# A nanobody against FliW, step by step

The target is the flagellar assembly factor FliW from Clostridioides difficile.

Target sequence: MMKITLKKGILGFENLKEYELLDIENEDILKEFNSTEEDCIGFIVVSPFEIIKEYEIVLNQETIEKLEVKSPNDIMLLNIITVGQTLEESTVNMKAPIVINVRNNCGMQIILQDEEYSIWHPLLRGDGGC

Starting nanobody, numbered sequentially: EVQLVESGGGLVQPGGSLRLSCAASGFTFSSYYMSWVRQAPGKGLEWIGRIRTRGRARYNPSLESLVTISRDNSKNTLYLQMNSLRAEDTATYYCARHDDNSPIIQGLLGLDVWGQGTTVTVSS

Computed backbone of the complex, before any changes:
Amino acid sequence: MMKITLKKGILGFENLKEYELLDIENEDILKEFNSTEEDCIGFIVVSPFEIIKEYEIVLNQETIEKLEVKSPNDIMLLNIITVGQTLEESTVNMKAPIVINVRNNCGMQIILQDEEYSIWHPLLRGDGGC
Amino acid sequence: EVQLVESGGGLVQPGGSLRLSCAASGFTFSSYYMSWVRQAPGKGLEWIGRIRTRGRARYNPSLESLVTISRDNSKNTLYLQMNSLRAEDTATYYCARHDDNSPIIQGLLGLDVWGQGTTVTVSS
């Protein structure tokens, strides 16, 4: 369990800043990202590198300064899942990762300017494996 | 010794184009991500873009339409093509080597070897 403070809240939930990251029983890649301020608010998240192997982002100077980033190794990425009626129908927002500095447990959600990434990327892919 | 040497700078008229080169030596160039950075007179450093080992580049969004980064691993050379140059593009241009092949591009962070720079002046 990690406790995360967002310097800039999640879109639609900007007033919520304090979260905890929790493992999900019997899940390898999915985690819960739950507000500690509002009991009913939480998200299912995944590392984007589990979805697109060559996922790549540019951090702007504001993000680097706000999160006090000192090294590429400081960063963990989490992307929010929109849960469909089944896991098979679920999508991942690849355009708006949550960037977390693991040295200080601070994060923020950013919006990528790259047109390559979709807000409705399928969670489950049957092709393009190793 | 690890070395980066930029060349190709000079005086160019507004609207002109220029191609800068960066010659690398003393390390396995083809194994490193590389960046271009610039510094206008009296200003701070501005990251231009990064290129991966196989040539995929990402750019500072404010400069993306103006620049193209490429590399020739057989010649240990990094290139910066600049088009439609403006007076505000007057700067010293540096090539730099990344210390880690990260999918997270952090502007100026993680640049461990820098060249001496080459100066571009855009003036009529």

All structures and outcomes here come from computational predictions of the interface, not from measurements.

## Step 1: Ile52, Asn58 and Leu100

Is binding enhanced by giving the binder isoleucine in place of Arg52, asparagine in place of Arg58 and leucine in place of Asp100?

Prediction: No, greatly diminished. In the starting design, which remains the reference, binder Arg58 in CDR2 forms salt bridges with target Glu56, Asp114 and Glu116, while the other two positions only graze FliW. Lost positive charge may matter, but the variant cannot be placed reliably.

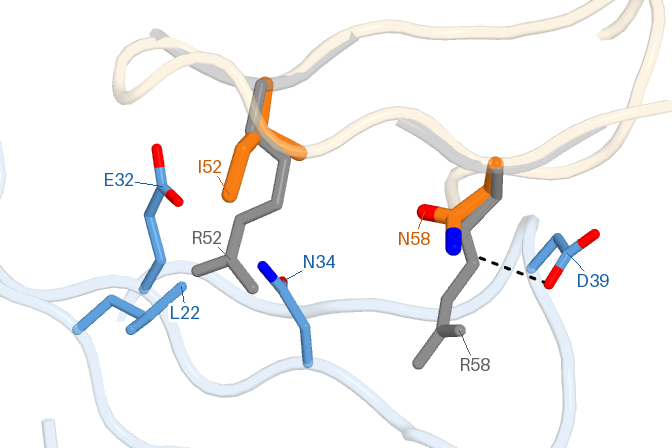
Asn58 and Ile52 (orange) and the arginines they replace (gray), with the old binder overlaid on the new pose near target Leu22, Glu32, Asn34 and Asp39 (blue). These views use one predicted model apiece and draw its polar contacts as dashes; the text follows the consensus of the predictions, so the two can differ.

## Step 2: Tyr58, Phe106 and Met109

Which direction does binding move with tyrosine in place of Arg58, phenylalanine in place of Gln106 and methionine in place of Leu109?

Prediction: Downward. In the reference's CDR3, Gln106 lies against target Leu59 and Pro72, and Leu109 against target Lys70. Position 58 again loses its charge, but the new arrangement is uncertain and no substitution can be singled out.

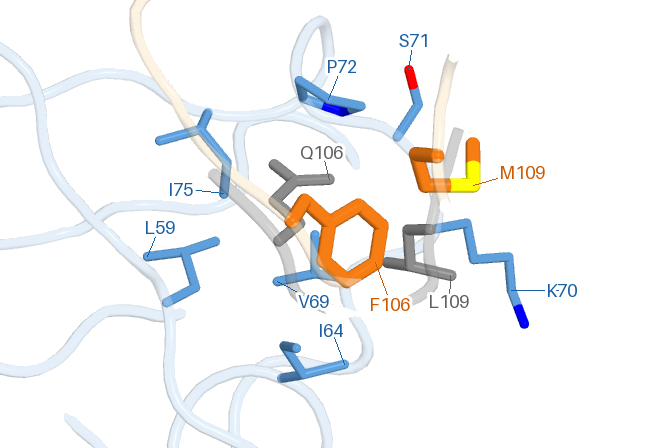
Phe106 and Met109 substitutions near target Leu59, Ile64, Lys70 and Pro72.

## Step 3: Thr52, Lys103 and Tyr104

Up, down or flat: how does binding respond to threonine in place of Arg52, lysine in place of Pro103 and tyrosine in place of Ile104?

Prediction: Far down. Reference Pro103 rests on target Phe49 and pairs backbones with target Ile57. Binder Ile104 nestles among target Ile57, Leu59, Ile75 and Leu77. Charge and bulk may suit this hydrophobic surface poorly, though no dependable pose emerges.

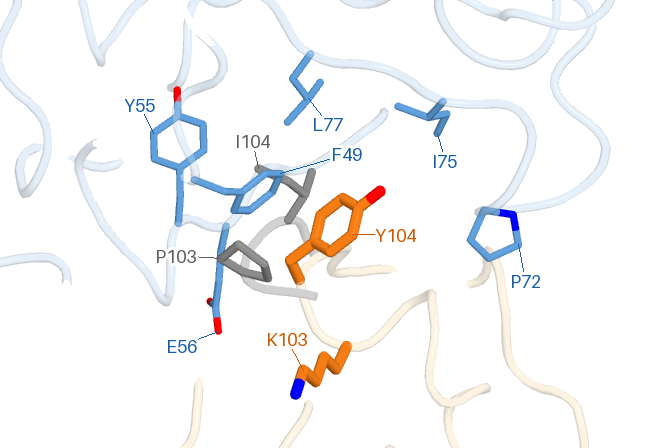
Tyr104 and Lys103, with the old binder overlaid, near target Phe49, Ile75 and Leu77.

## Step 4: Thr58, Asn100 and Gln104

What do threonine in place of Arg58, asparagine in place of Asp100 and glutamine in place of Ile104 do to the complex?

Prediction: They weaken it greatly. The binder gives up both a salt-bridging arginine and a hydrophobic anchor. Either loss could be responsible, and the new contacts are unresolved.

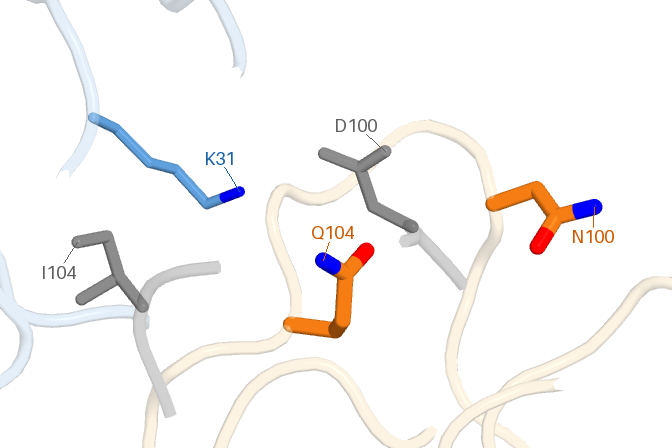
Gln104 and Asn100, with the old binder overlaid, near target Lys31.

## Step 5: Trp102

Is binding enhanced by tryptophan in place of Ser102?

Prediction: No, sharply diminished. The binder's small serine sits against target Pro72. With tryptophan, no convincing binding mode appears, suggesting that this part of CDR3 lacks room for a large ring.

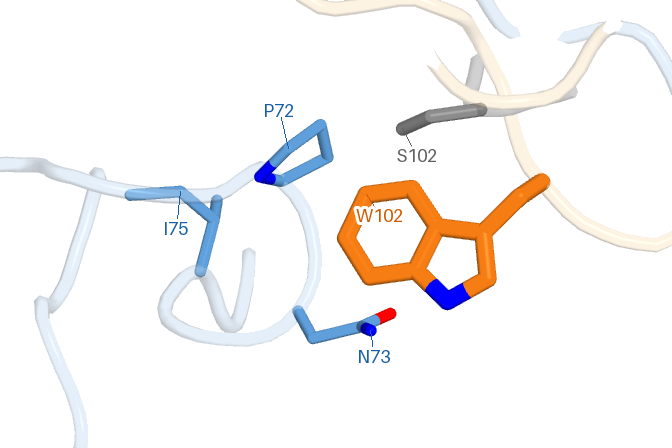
Tryptophan in place of Ser102, near target Pro72, Asn73 and Ile75.

## Step 6: Phe103, Lys104 and Asp109

Which way does binding move with phenylalanine in place of Pro103, lysine in place of Ile104 and aspartate in place of Leu109?

Prediction: Steeply downward. All three original side chains make nonpolar contact with FliW. Burying a lysine or losing proline's rigidity is plausibly costly, but the variant's placement is too doubtful to tell.

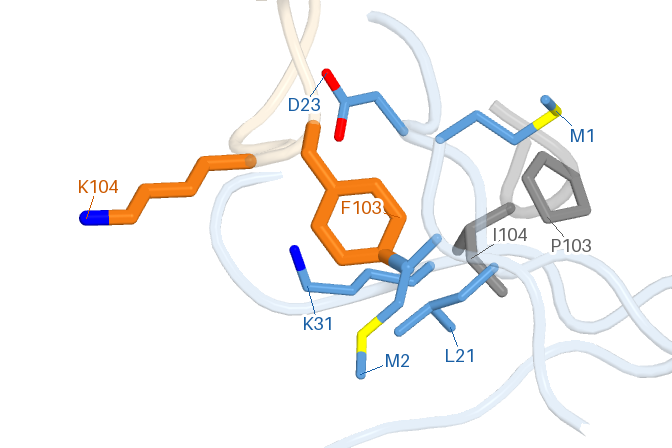
Phe103 and Lys104, with the old binder overlaid, near target Met1, Leu21 and Asp23.

## Step 7: Glu99

Up, down or flat: how does glutamate in place of Asp99 affect binding?

Prediction: Flat. Neither acid at this CDR3 position keeps in contact with FliW, and gains and losses elsewhere appear to cancel. The substitution is not kept.

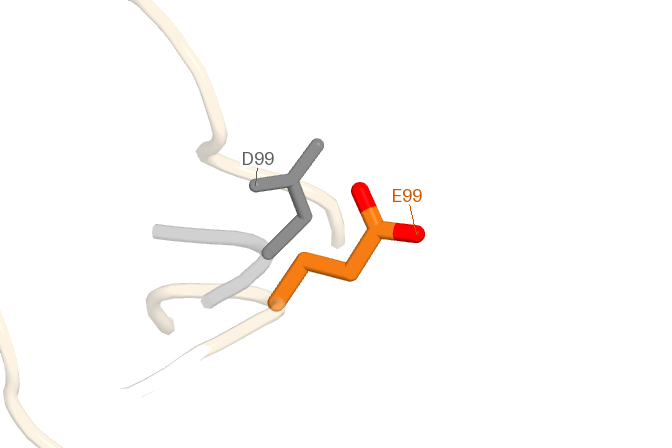
Glutamate in place of Asp99, with no target residue close enough to draw.

## Step 8: Asn52, Glu99 and Asp106

What do asparagine in place of Arg52, glutamate in place of Asp99 and aspartate in place of Gln106 do to the complex?

Prediction: They weaken it. Glu99 is neutral alone, which points toward the other two. A charge at binder position 106, beside target Leu59 and Pro72, seems unfavorable, although the pose is unreliable. The starting design is still the reference.

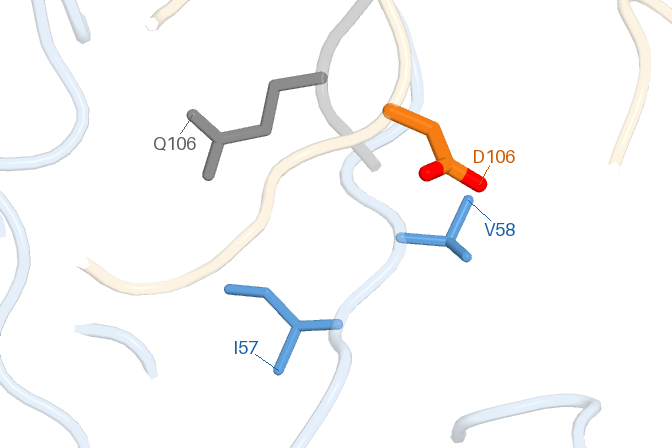
Asp106, with the old binder overlaid, near target Ile57 and Val58.

## Step 9: Leu106

Is binding enhanced by leucine in place of Gln106?

Prediction: Yes, greatly enhanced. Glutamine touches target Leu59 and Pro72 and hydrogen-bonds to the backbone of target Ser71. Leucine gives up that bond but fits against target Leu59, Ile64, Val69, Ser71 and Pro72. Filling this largely hydrophobic pocket apparently outweighs both the bond and a lost contact between binder Ile104 and target Leu77. This variant becomes the reference.

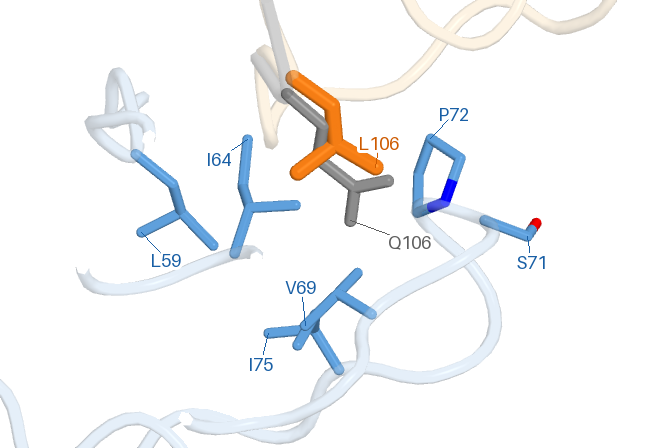
Leucine in place of Gln106, among target Leu59, Ile64, Val69, Ser71 and Pro72.

## Step 10: Asn52, Lys58 and Gly102

Which direction does binding move with asparagine in place of Arg52, lysine in place of Arg58 and glycine in place of Ser102?

Prediction: Slightly upward. Binder positions 52 and 58 lose their salt bridges to target Glu56, but Lys58 bonds to its backbone and still pairs with target Asp114 and Glu116. Gly102 lets go of target Pro72, while binder Ile104 and Ile105 gain contact with target Leu77 and Ile57, respectively. CDR3 may settle better, though the cause is not isolated. All three enter the reference.

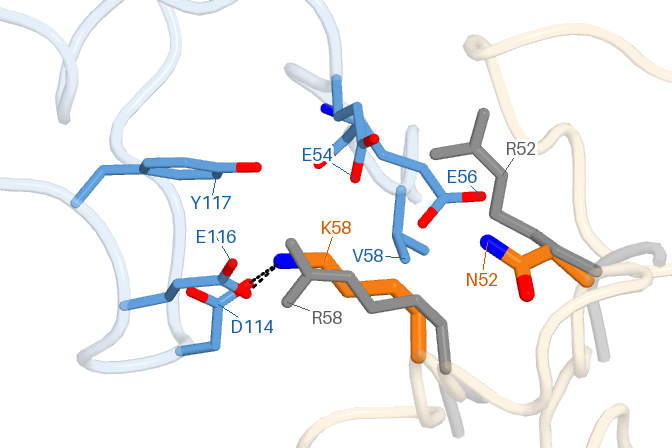
Lys58 and Asn52 substitutions near target Glu56, Asp114 and Glu116.

## Step 11: Arg58

Up, down or flat: how does arginine in place of Lys58 affect binding?

Prediction: Flat. Arginine trades the bond to target Glu56's backbone for a salt bridge with its side chain and a hydrogen bond to target Tyr117. Both residues reach target Asp114 and Glu116, so either positive charge seems adequate. Lys58 stays.

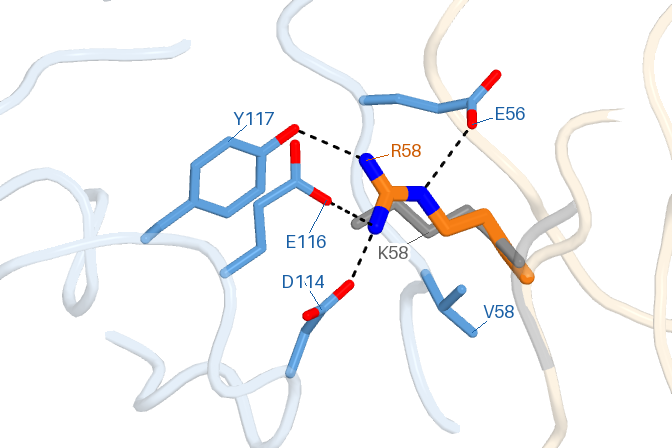
Arginine in place of Lys58, near target Glu56, Asp114, Glu116 and Tyr117.

## Step 12: Met106

What does methionine in place of Leu106 do to the strength of the complex?

Prediction: Nothing notable. Methionine meets the same target residues as leucine, suggesting that the pocket accepts nonpolar chains of similar size. Leu106 stays.

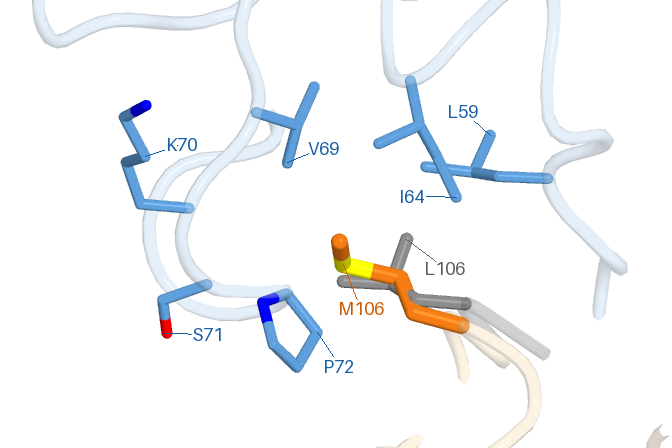
Methionine in place of Leu106, among target Leu59, Ile64, Val69 and Pro72.

## Step 13: Lys56, Arg58 and Ile59

Is binding enhanced by lysine in place of Arg56, arginine in place of Lys58 and isoleucine in place of Tyr59?

Prediction: No, diminished. Binder Lys56 preserves the salt bridge to target Glu116, and Arg58 is neutral alone. Binder Ile59 loses tyrosine's faint touch on target Val58, while binder Pro61 and Ile105 stop packing against target Gln113 and Ile57, respectively. These modest shifts do not clearly explain the decline.

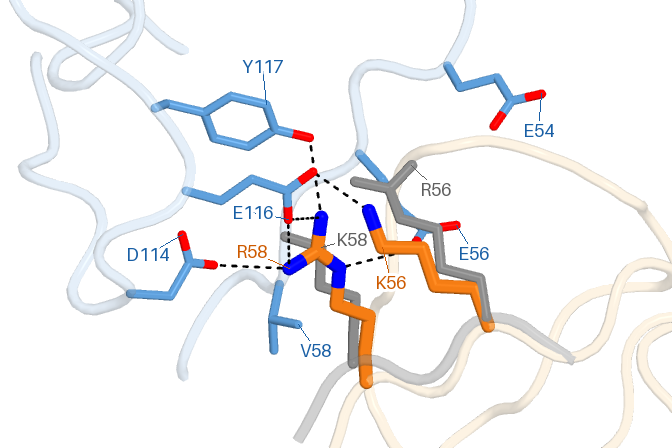
Arg58 and Lys56 substitutions near target Glu54, Glu56, Asp114 and Glu116.

## Step 14: Leu56, Arg103 and Phe105

Which way does binding move with leucine in place of Arg56, arginine in place of Pro103 and phenylalanine in place of Ile105?

Prediction: Downward. Binder Leu56 cannot form the salt bridge to target Glu116. CDR3 retains its backbone pairing, and Arg103 adds a bond to the backbone of target Lys53, but Phe105 lies only against target Val58, where isoleucine also covers Glu56 and Ile57. Binder Arg50 loses its salt bridge to target Glu56 too. Poorer charge pairing and fit may both contribute.

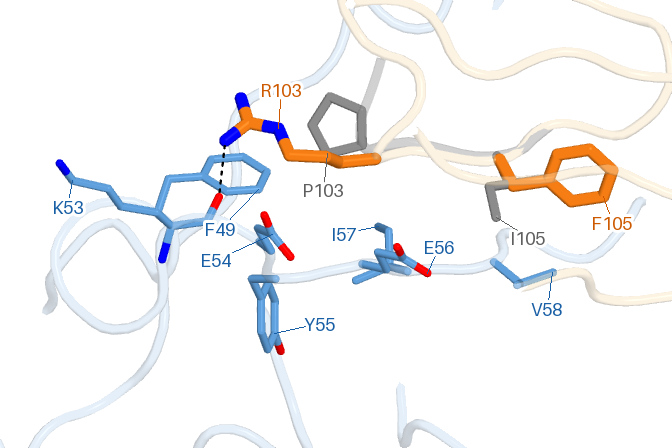
Arg103 and Phe105 substitutions near target Phe49, Lys53, Glu56, Ile57 and Val58.

## Step 15: Gly54, His58 and Ile106

Up, down or flat: how does binding respond to glycine in place of Arg54, histidine in place of Lys58 and isoleucine in place of Leu106?

Prediction: Flat. Ile106 occupies the same pocket as leucine. The salt bridges from binder position 54 to target Glu54, and from 58 to target Asp114 and Glu116, disappear. A new hydrogen bond between binder Tyr33 and target Glu56 may compensate, or those bridges may contribute little here. The reference is unchanged.

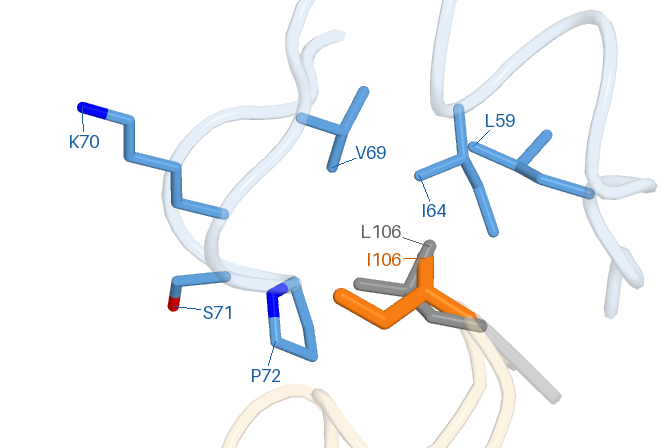
Isoleucine in place of Leu106, among target Leu59, Ile64, Val69 and Pro72.

## Step 16: Ala33, Thr34 and Asn100

What do alanine in place of Tyr33, threonine in place of Met34 and asparagine in place of Asp100 do to the complex?

Prediction: They strengthen it greatly. Unlike the aspartate, binder Asn100 rests on target Pro72 and hydrogen-bonds to target Asn73. In CDR1, Tyr33 only brushes target Glu56, and neither new residue holds a contact. Smaller side chains there may let CDR2 settle, since binder Asn52 now bonds to target Glu56, and binder Arg54 and Arg56 gain contacts with target Glu54. The credit cannot be divided, and all three join the reference.

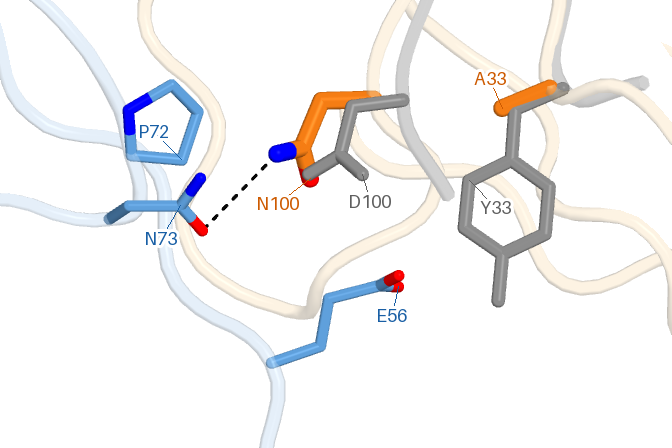
Asn100 and Ala33 substitutions with target Glu56, Pro72 and Asn73.

## Step 17: Gly54, His58 and Asp101

Is binding enhanced by glycine in place of Arg54, histidine in place of Lys58 and aspartate in place of Asn101?

Prediction: No, greatly diminished. Binder Gly54 loses target Glu54, His58 offers hydrogen bonds instead of salt bridges, and Asn100 detaches from target Pro72 and Asn73. Gly54 and His58 are tolerated in step 15, so the difference may lie in the changed background or in Asp101, which makes no steady contact but adds negative charge against an acidic target.

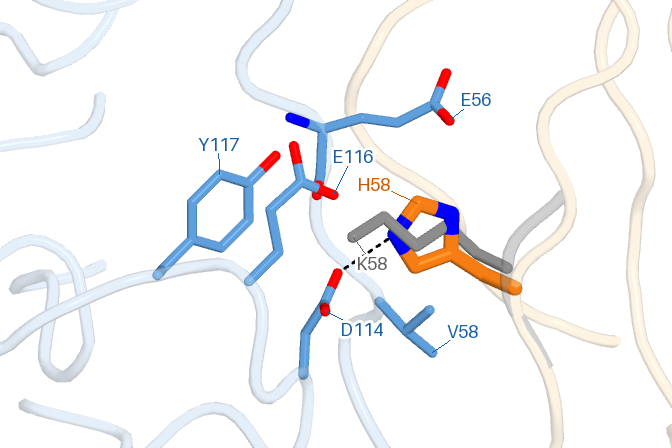
Histidine in place of Lys58, near target Glu56, Val58, Asp114 and Glu116.

## What FliW wants from a binder

The best design comes from step 16 and is predicted to bind far better than the start. It carries Ala33, Thr34, Asn52, Lys58, Asn100, Gly102 and Leu106.

Final sequence: EVQLVESGGGLVQPGGSLRLSCAASGFTFSSYATSWVRQAPGKGLEWIGRINTRGRAKYNPSLESLVTISRDNSKNTLYLQMNSLRAEDTATYYCARHDNNGPIILGLLGLDVWGQGTTVTVSS

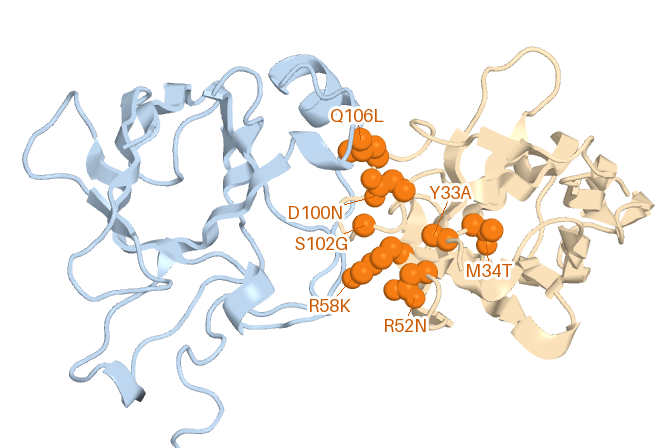
The final complex, with the target pale blue, the binder pale orange and side chains that differ from the start as orange spheres.

The predictions favor a hydrophobic CDR3 core. Binder Pro103 and Ile105 pair with the target backbone along Ile57 to Leu59, and binder Ile104 reaches target Ile75 and Leu77. The clearest preference is for a medium-sized nonpolar side chain at binder position 106, in the pocket lined by target Leu59, Ile64, Val69 and Pro72: leucine, methionine or probably isoleucine. Nearby, the favored design has a small residue at 102 and a neutral amide at 100, the latter favored only in combination with Ala33 and Thr34.

They also favor a positive CDR2, with binder Arg50, Arg54, Arg56 and lysine or arginine at 58 facing target Glu54, Glu56, Asp114 and Glu116, although not every salt bridge appears essential. They disfavor tryptophan's bulk at 102 and, on the weaker evidence of combined substitutions, polar or charged residues at 104, replacement of Pro103, aromatic rings at 104 to 106 and added acids in CDR3.